An arginine in a surface loop marks this site on Gar1, an archaeal protein of the H/ACA RNA-protein complex. Around it lie a second arginine and exposed phenylalanine and methionine side chains, a mixed surface against which variants of an antibody Fv were ranked. All structures and binding effects described here were computed, and none was measured.

Target sequence: MDFLGKVTEITTDGRLIVQCSEAPEIGAFVFDSGQNRMGIVKRVFGPVSAPYASVETRAAATDQMIGTNLYTKGGKQHGKDKGRSRRD

Starting Fv: VH: QVQLVQSGAEVKKPGSSVKVSCKASGGTFDDYDMHWVRQAPGQGLEWMGGIDPEYDMADYNQRFKGRVTITADESTSTAYMELSSLRSEDTAVYYCARGGYPGLSRGLLAYWGQGTLVTVSS VL: DIVMTQTPLSLSVTPGQPASISCRSSQSLLYSNSVHALHWYLQKPGQSPQLLIYFASTRASGVPDRFSGSGSGTDFTLKISRVEAEDVGVYYCMQLYQSPKTFGQGTKLEIK

In silico complex, binder last:
Amino acid sequence: MDFLGKVTEITTDGRLIVQCSEAPEIGAFVFDSGQNRMGIVKRVFGPVSAPYASVETRAAATDQMIGTNLYTKGGKQHGKDKGRSRRD
Amino acid sequence: QVQLVQSGAEVKKPGSSVKVSCKASGGTFDDYDMHWVRQAPGQGLEWMGGIDPEYDMADYNQRFKGRVTITADESTSTAYMELSSLRSEDTAVYYCARGGYPGLSRGLLAYWGQGTLVTVSS
Amino acid sequence: DIVMTQTPLSLSVTPGQPASISCRSSQSLLYSNSVHALHWYLQKPGQSPQLLIYFASTRASGVPDRFSGSGSGTDFTLKISRVEAEDVGVYYCMQLYQSPKTFGQGTKLEIK
């Protein structure tokens, strides 16, 4: 897994704001250190040299998440119909 | 209220496979990962793996590499764990467990099924 | 893999007295600026495990105030201020910091 950055802020609608060293791809899956999927990159903004990413989560984010290290897996994400299962 | 109901007990021969089901009700099936944890008689808990049903993404404990397959069927709100090449040491109670607690960790095992006893004997 | 070590493995307590269970991890479980990825479960006799404490110190919904968790880094403690008969069972710590998820060996709590 590739290091994305550290959570700096939680938005009022529950998204994670991540300070990155490099801009991630929109739609990239985001994981914690335990390989638990945390969400998906929804927006990338800020300076090219110090980009920020907005990460959409399904579970409500709390201030306890500030300072969490987040990661991505390299490459493009798979799009698929809901309700299908497969092995990693 | 989340409720997880598992398939019934099974008796298996060494070398065969078992597939345990876990039907979820309450809440949204795709919102949280489904995990599998086993407990051999008189022993502790061992995490086997989990699946994100929204994107069909599974993570496995490497201890079971090649023998465990975890799948999910959104249309029936059911997760499955299949363990192949069974050995006597695979005799255990198998639990499904699910996230759904505040704080973003989809791997937090907040809700548990009733357990399924799998007995492997000759 | 992160090894989780619980002490004691067995505990016999007179009703109304306090109990304390220790959990040590083989590496730091610091997850964010404020929390550790350390969780506690109780498995009552004949039942599935149930979540007691998450992020080291936050009580799960419906868990009585007599249960509390503390600790940081690699050393964590679950305390029961006054043990009741319903608290009998096996207590497990679990880490969520690194895959695979791992549990301690369990601590069996009995009433004297």

Binder residues carry H: (heavy chain) or L: (light chain), target residues have no prefix, and numbering is sequential along each chain. At the start, CDR-H2 met the loop arginine, Arg37, with H:Asp52 and H:Glu54 and covered Phe29 and Phe31. CDR-L1 lay along Gln64 to Thr68, and CDR-L3 along Ser33 to Asn36.

## Variant 1: H:I51Y

Against the starting design, H:I51Y was predicted to bind far more weakly. The CDR-H2 isoleucine had no lasting target contact, and the tyrosine variant could not be placed reliably. This position usually faces the antibody core, so a bulky ring may have distorted the loop. The start remained the current lead.

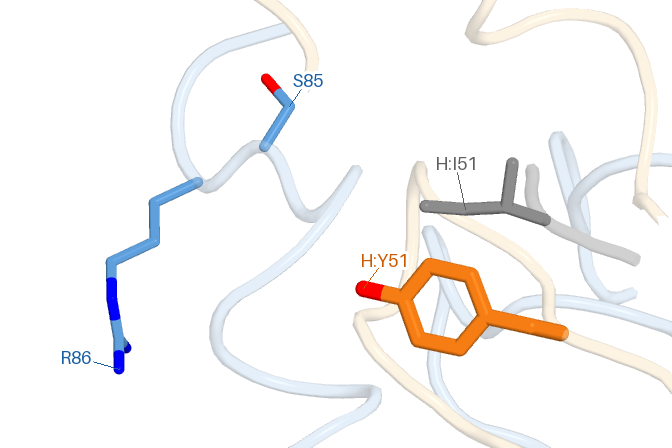
H:I51Y is shown with Ser85 and Arg86, with the old side chain gray, the new one orange and target residues blue. In every panel, a dashed line is a polar contact in that particular model; the description keeps to bonds found in a majority of the models.

## Variant 2: H:L104G

The thing to know about H:L104G is that it left the predicted interaction about the same. The CDR-H3 leucine only grazed Met65, and glycine only grazed Ala59, so there was probably little packing to lose. A close approach of like charges, H:Arg106 and Arg37, also disappeared. The change was not kept.

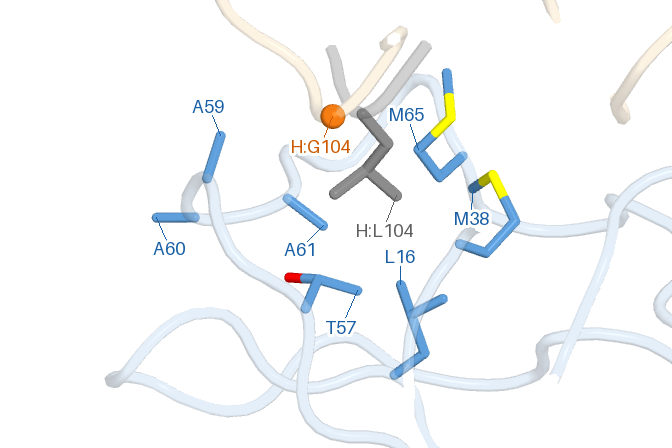
H:L104G is shown with target residues including Met38, Ala59 and Met65.

## Variant 3: H:L104Y

Within the binder, H:L104Y did not appreciably alter predicted affinity. Tyrosine rested against Met65, which leucine had merely brushed, yet the added contact brought no benefit. With glycine and tyrosine both tolerated, size seemed to matter little here, and leucine stayed.

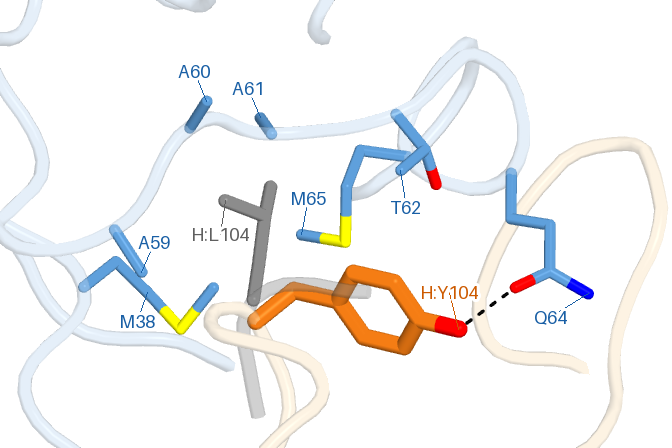
H:L104Y is shown with target residues including Ala61, Gln64 and Met65.

## Variant 4: H:M57I + H:R106I

The H:M57I + H:R106I changes helped predicted binding, and this variant became the current lead. In CDR-H2, H:Ile57 covered Phe29 and Phe31 as methionine had. In CDR-H3, H:Arg106 had held a positive charge near Arg37, whereas isoleucine packed against Met38, Arg58 and Ala59.

Elsewhere, H:Asp52 gained packing with Arg58, the salt bridges from H:Glu54 to Arg58 and H:Asp56 to Lys80 were lost, and L:Tyr31 left Met65. Trading repulsion for nonpolar contact is a plausible explanation, but neither change was tested alone.

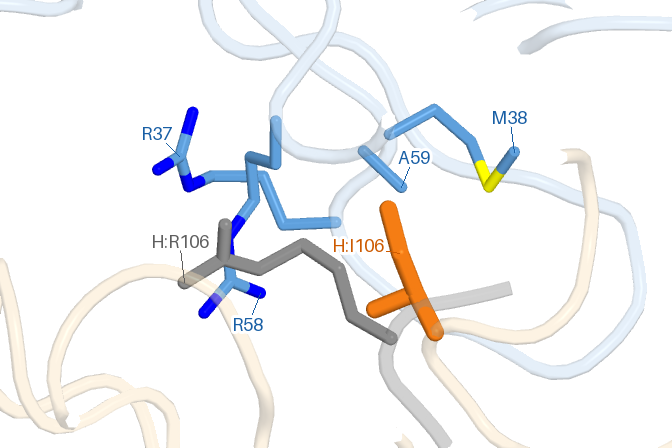
H:R106I is shown with Arg37, Met38, Arg58 and Ala59.

## Variant 5: H:D52F

In terms of modelled binding, H:D52F was a large step backward from the current lead. The CDR-H2 aspartate had formed salt bridges with both Arg37 and Arg58, and with phenylalanine no dependable binding geometry emerged. A neutral ring presumably left both charges less well compensated and may have crowded them.

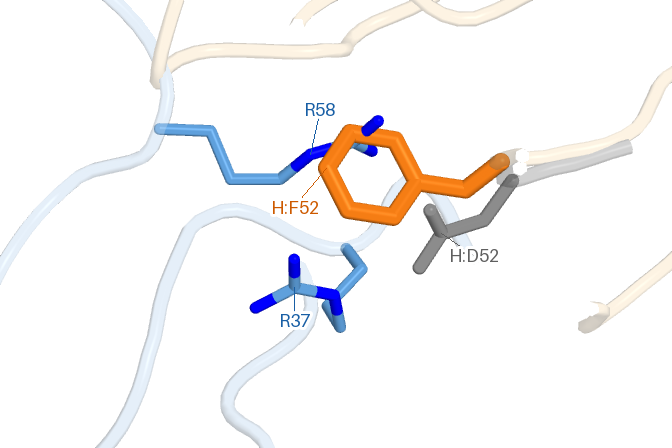
H:D52F, laid onto the earlier design's pose, is shown with Arg37 and Arg58.

## Variant 6: H:D33Y

Against the target, the H:D33Y form was predicted to perform far worse than the current lead. H:Asp33 in CDR-H1 had supplied another salt bridge to Arg58, and the tyrosine variant's position on Gar1 was uncertain. A hydroxyl can form hydrogen bonds, but apparently could not stand in for a compact negative charge.

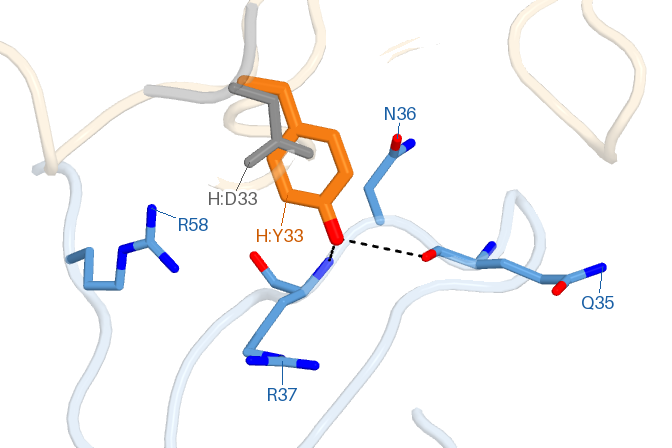
H:D33Y is shown with Gln35, Asn36, Arg37 and Arg58.

## Variant 7: H:G103L

Compared with the current lead, H:G103L was predicted to bind more strongly, and it was carried forward. The CDR-H3 glycine had offered only a main-chain hydrogen bond to the backbone of Ala60. Leucine kept that bond and settled among Leu16, Met38, Thr57, Ala59, Ala61 and Met65, while H:Tyr101 gained contact with Ala59. The benefit most likely came from filling a largely hydrophobic pocket that glycine had left empty.

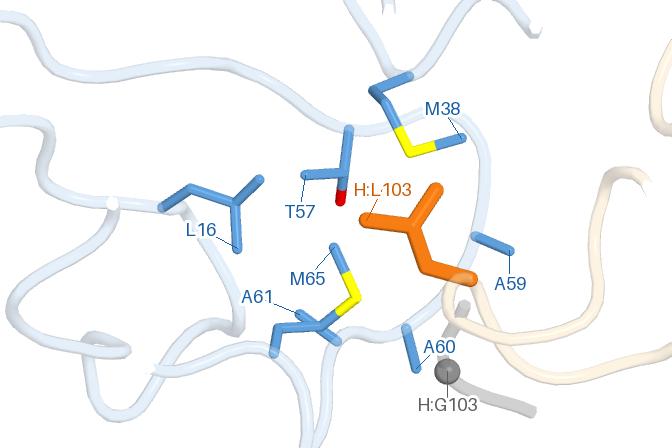
H:G103L is shown with Leu16, Met38, Thr57, Ala59, Ala60, Ala61 and Met65.

## Variant 8: H:Y32F + H:Y101I

Together, H:Y32F + H:Y101I left the computed interaction essentially alone, and neither was kept. In CDR-H1, phenylalanine skimmed Arg58 just as tyrosine had. In CDR-H3, isoleucine gave up the contacts of H:Tyr101 with Ala59 and Ala60, while H:Asp30 and H:Glu74 gained salt bridges to Lys82. Either the lost packing mattered little or the gains offset it.

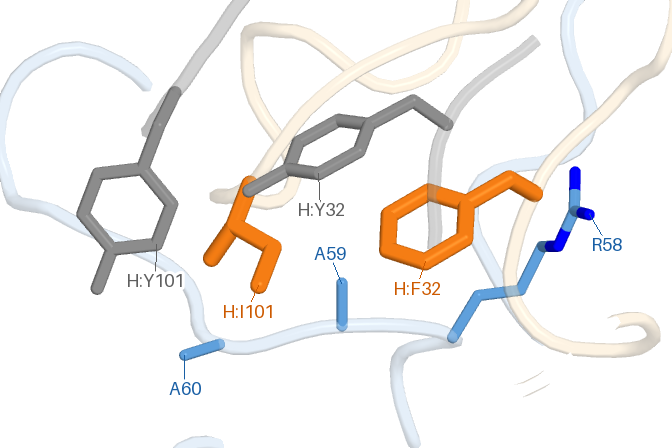
H:Y32F + H:Y101I is shown with Arg58, Ala59 and Ala60.

## Variant 9: L:S32R

The L:S32R change sharply decreased the binder's predicted affinity. The CDR-L1 serine had hydrogen-bonded to the Gln64 backbone and touched Thr68. Arginine kept both contacts and added Met65 and Gly67.

However, neighbouring L:Asn33 exchanged its main-chain bond to Ile66 for a side-chain one. H:Leu103 lost Ala59 and H:Ile106 lost Arg58, although H:Asp30 gained a backbone hydrogen bond to Arg58. The long side chain may have shifted the whole Fv, adding local contact at the expense of overall fit.

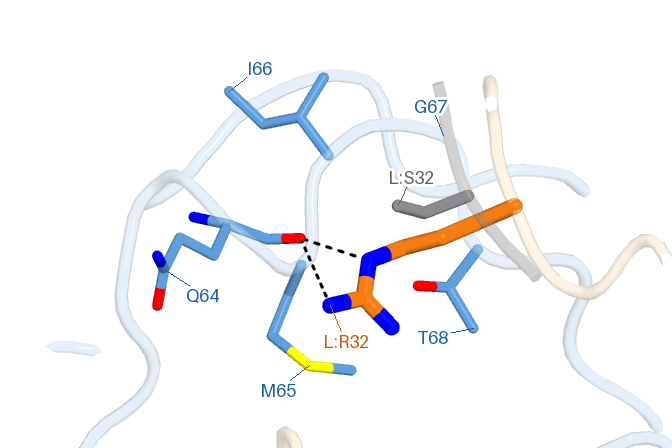
L:S32R is shown with the target stretch from Gln64 to Thr68.

## Variant 10: H:Y55I

The H:Y55I change was neutral for predicted binding and was not adopted. The CDR-H2 tyrosine had lain against Phe29, Arg37 and Ile40. Isoleucine retained Phe29 and Arg37, while nearby H:Ile57 lost Phe31. A branched nonpolar side chain thus seemed an adequate substitute for the ring.

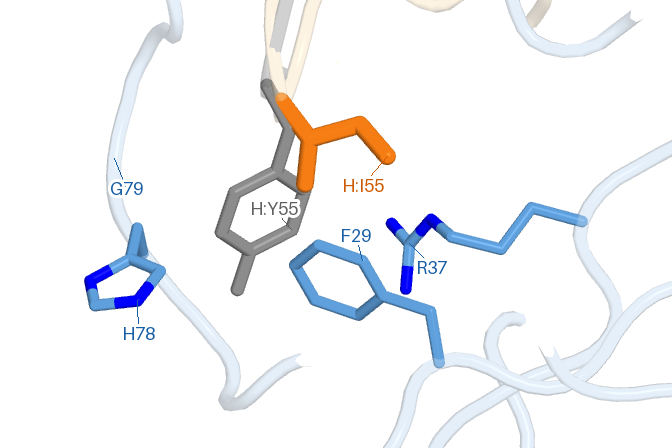
H:Y55I is shown with Phe29, Arg37, His78 and Gly79, with the old binder laid onto the new pose.

## Variant 11: L:L96S

In terms of predicted binding, L:L96S was an improvement, and this variant became the current lead. Leucine and serine at this CDR-L3 position both made only glancing contact with Gly34 and Asn36, and elsewhere H:Pro102 lost its contact with Thr62. These contacts do not explain the gain.

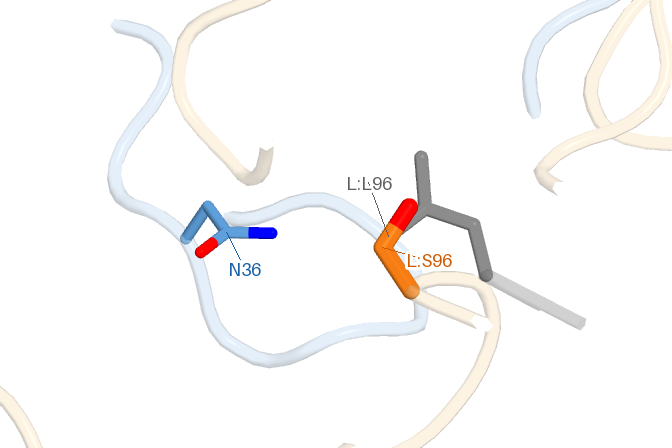
L:L96S is shown with Asn36.

## Variant 12: H:D59S + L:Y97R

The H:D59S + L:Y97R form performed far worse than the current lead in the predictions. In CDR-H2, serine lost the contact that H:Asp59 had made with Gln35. In CDR-L3, arginine preserved the backbone hydrogen bonds to Ser33 and Gly34 but replaced tyrosine's packing against Ser33 with another hydrogen bond. Both changes made the binder more positive, which may suit an arginine-bearing site poorly, but their effects could not be separated.

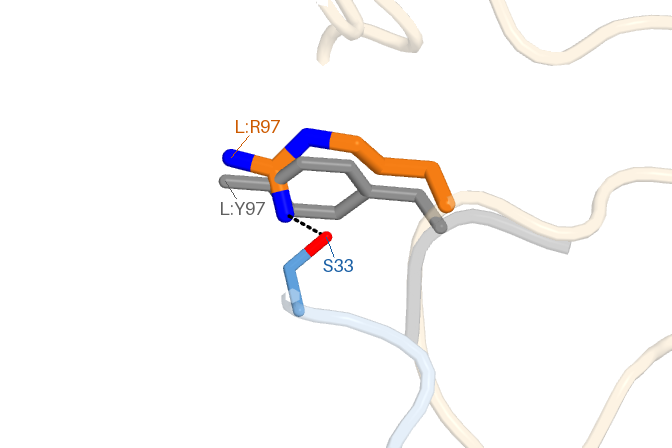
L:Y97R is shown with Ser33.

## Variant 13: L:Y97L

Set against the current lead, L:Y97L was equivalent in predicted binding, and tyrosine stayed. Leucine lost the packing against Ser33 but kept both backbone hydrogen bonds, suggesting that the ring was dispensable. The preceding loss therefore more likely reflected the new arginine, the removal of H:Asp59, or both.

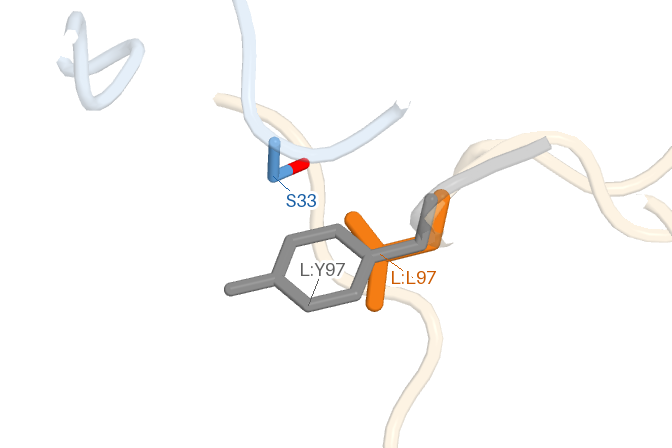
L:Y97L is shown with Ser33.

## Variant 14: H:L103N

The effect of H:L103N was to weaken the modelled interaction. Leucine had occupied the pocket lined by Leu16, Met38 and Met65, whereas asparagine only brushed Ala59, Ala60 and Thr62 and lacked the backbone bond to Ala60. H:Leu104 also lost Gln64 and Met65, and H:Ile106 lost Arg58. New contacts from H:Asp56 to Lys82 and L:Ser32 to Met65 did not compensate. Since asparagine is not much smaller than leucine, its polarity was the likely problem.

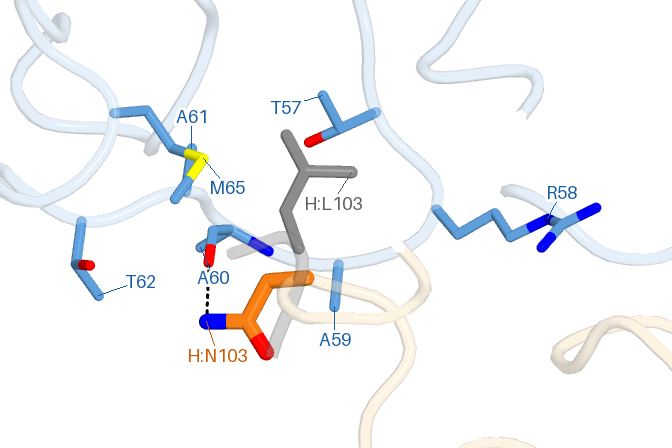
H:L103N is shown with Thr57 to Thr62 and Met65.

## Variant 15: H:I57N

Within the binder, H:I57N greatly decreased expected affinity. Isoleucine had covered Phe29 and Phe31, but asparagine scarcely reached Phe31 and Lys73, and H:Tyr55 lost Ile40. Methionine and isoleucine had both packed here, so the aromatic patch appeared to need a nonpolar partner. An amide pays to shed its water and recovers little against such rings.

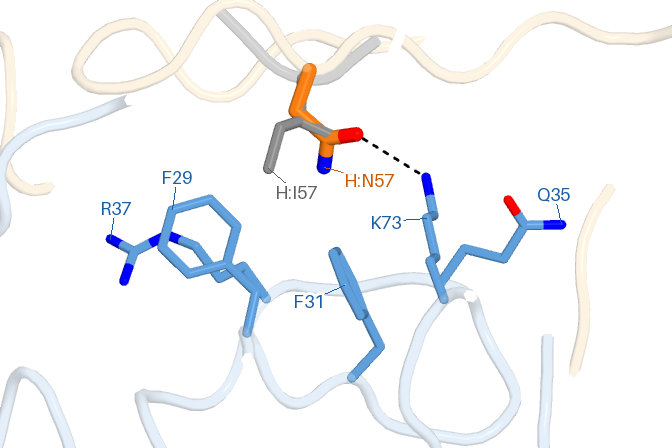
H:I57N is shown with Phe29, Phe31, Gln35, Arg37 and Lys73.

## The resulting design

The best design was variant 11, carrying H:M57I + H:G103L + H:R106I + L:L96S. It was predicted to bind far better than the start, and its interface was modelled with confidence.

Final Fv: VH: QVQLVQSGAEVKKPGSSVKVSCKASGGTFDDYDMHWVRQAPGQGLEWMGGIDPEYDIADYNQRFKGRVTITADESTSTAYMELSSLRSEDTAVYYCARGGYPLLSIGLLAYWGQGTLVTVSS VL: DIVMTQTPLSLSVTPGQPASISCRSSQSLLYSNSVHALHWYLQKPGQSPQLLIYFASTRASGVPDRFSGSGSGTDFTLKISRVEAEDVGVYYCMQSYQSPKTFGQGTKLEIK

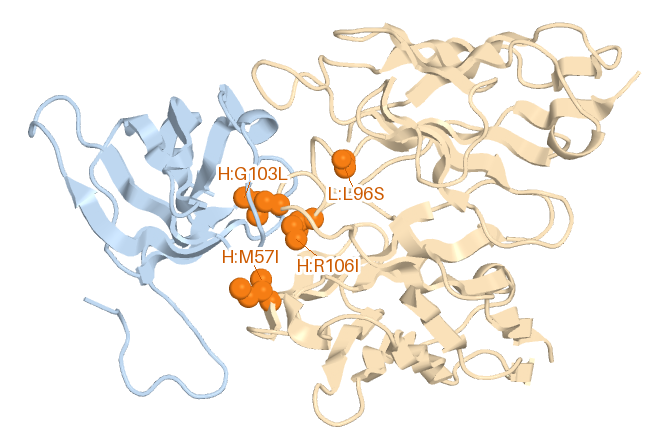
The whole final complex is shown with Gar1 pale blue, the binder pale orange and the side chains that differ from the start as orange spheres.

## What Gar1 asks of a binder

The predictions favored acidic side chains facing Arg37 and Arg58, notably H:Asp33 and H:Asp52, with H:Glu54 alongside. They favored aliphatic side chains on the nonpolar patches: H:Leu103 in the pocket by Leu16, Met38 and Met65, and H:Ile57 over Phe29 and Phe31. H:Ile106 beside Met38 fitted this pattern, though it was tested only in a pair. In the light chain, serine was preferred to arginine at L:32 and, for unclear reasons, to leucine at L:96.

There was more latitude at H:104, and at H:55 and L:97, where aliphatic residues could replace tyrosine. The predictions argued against aromatic rings at H:33, H:51 and H:52, polar amides on the hydrophobic patches, and probably added positive charge along the interface.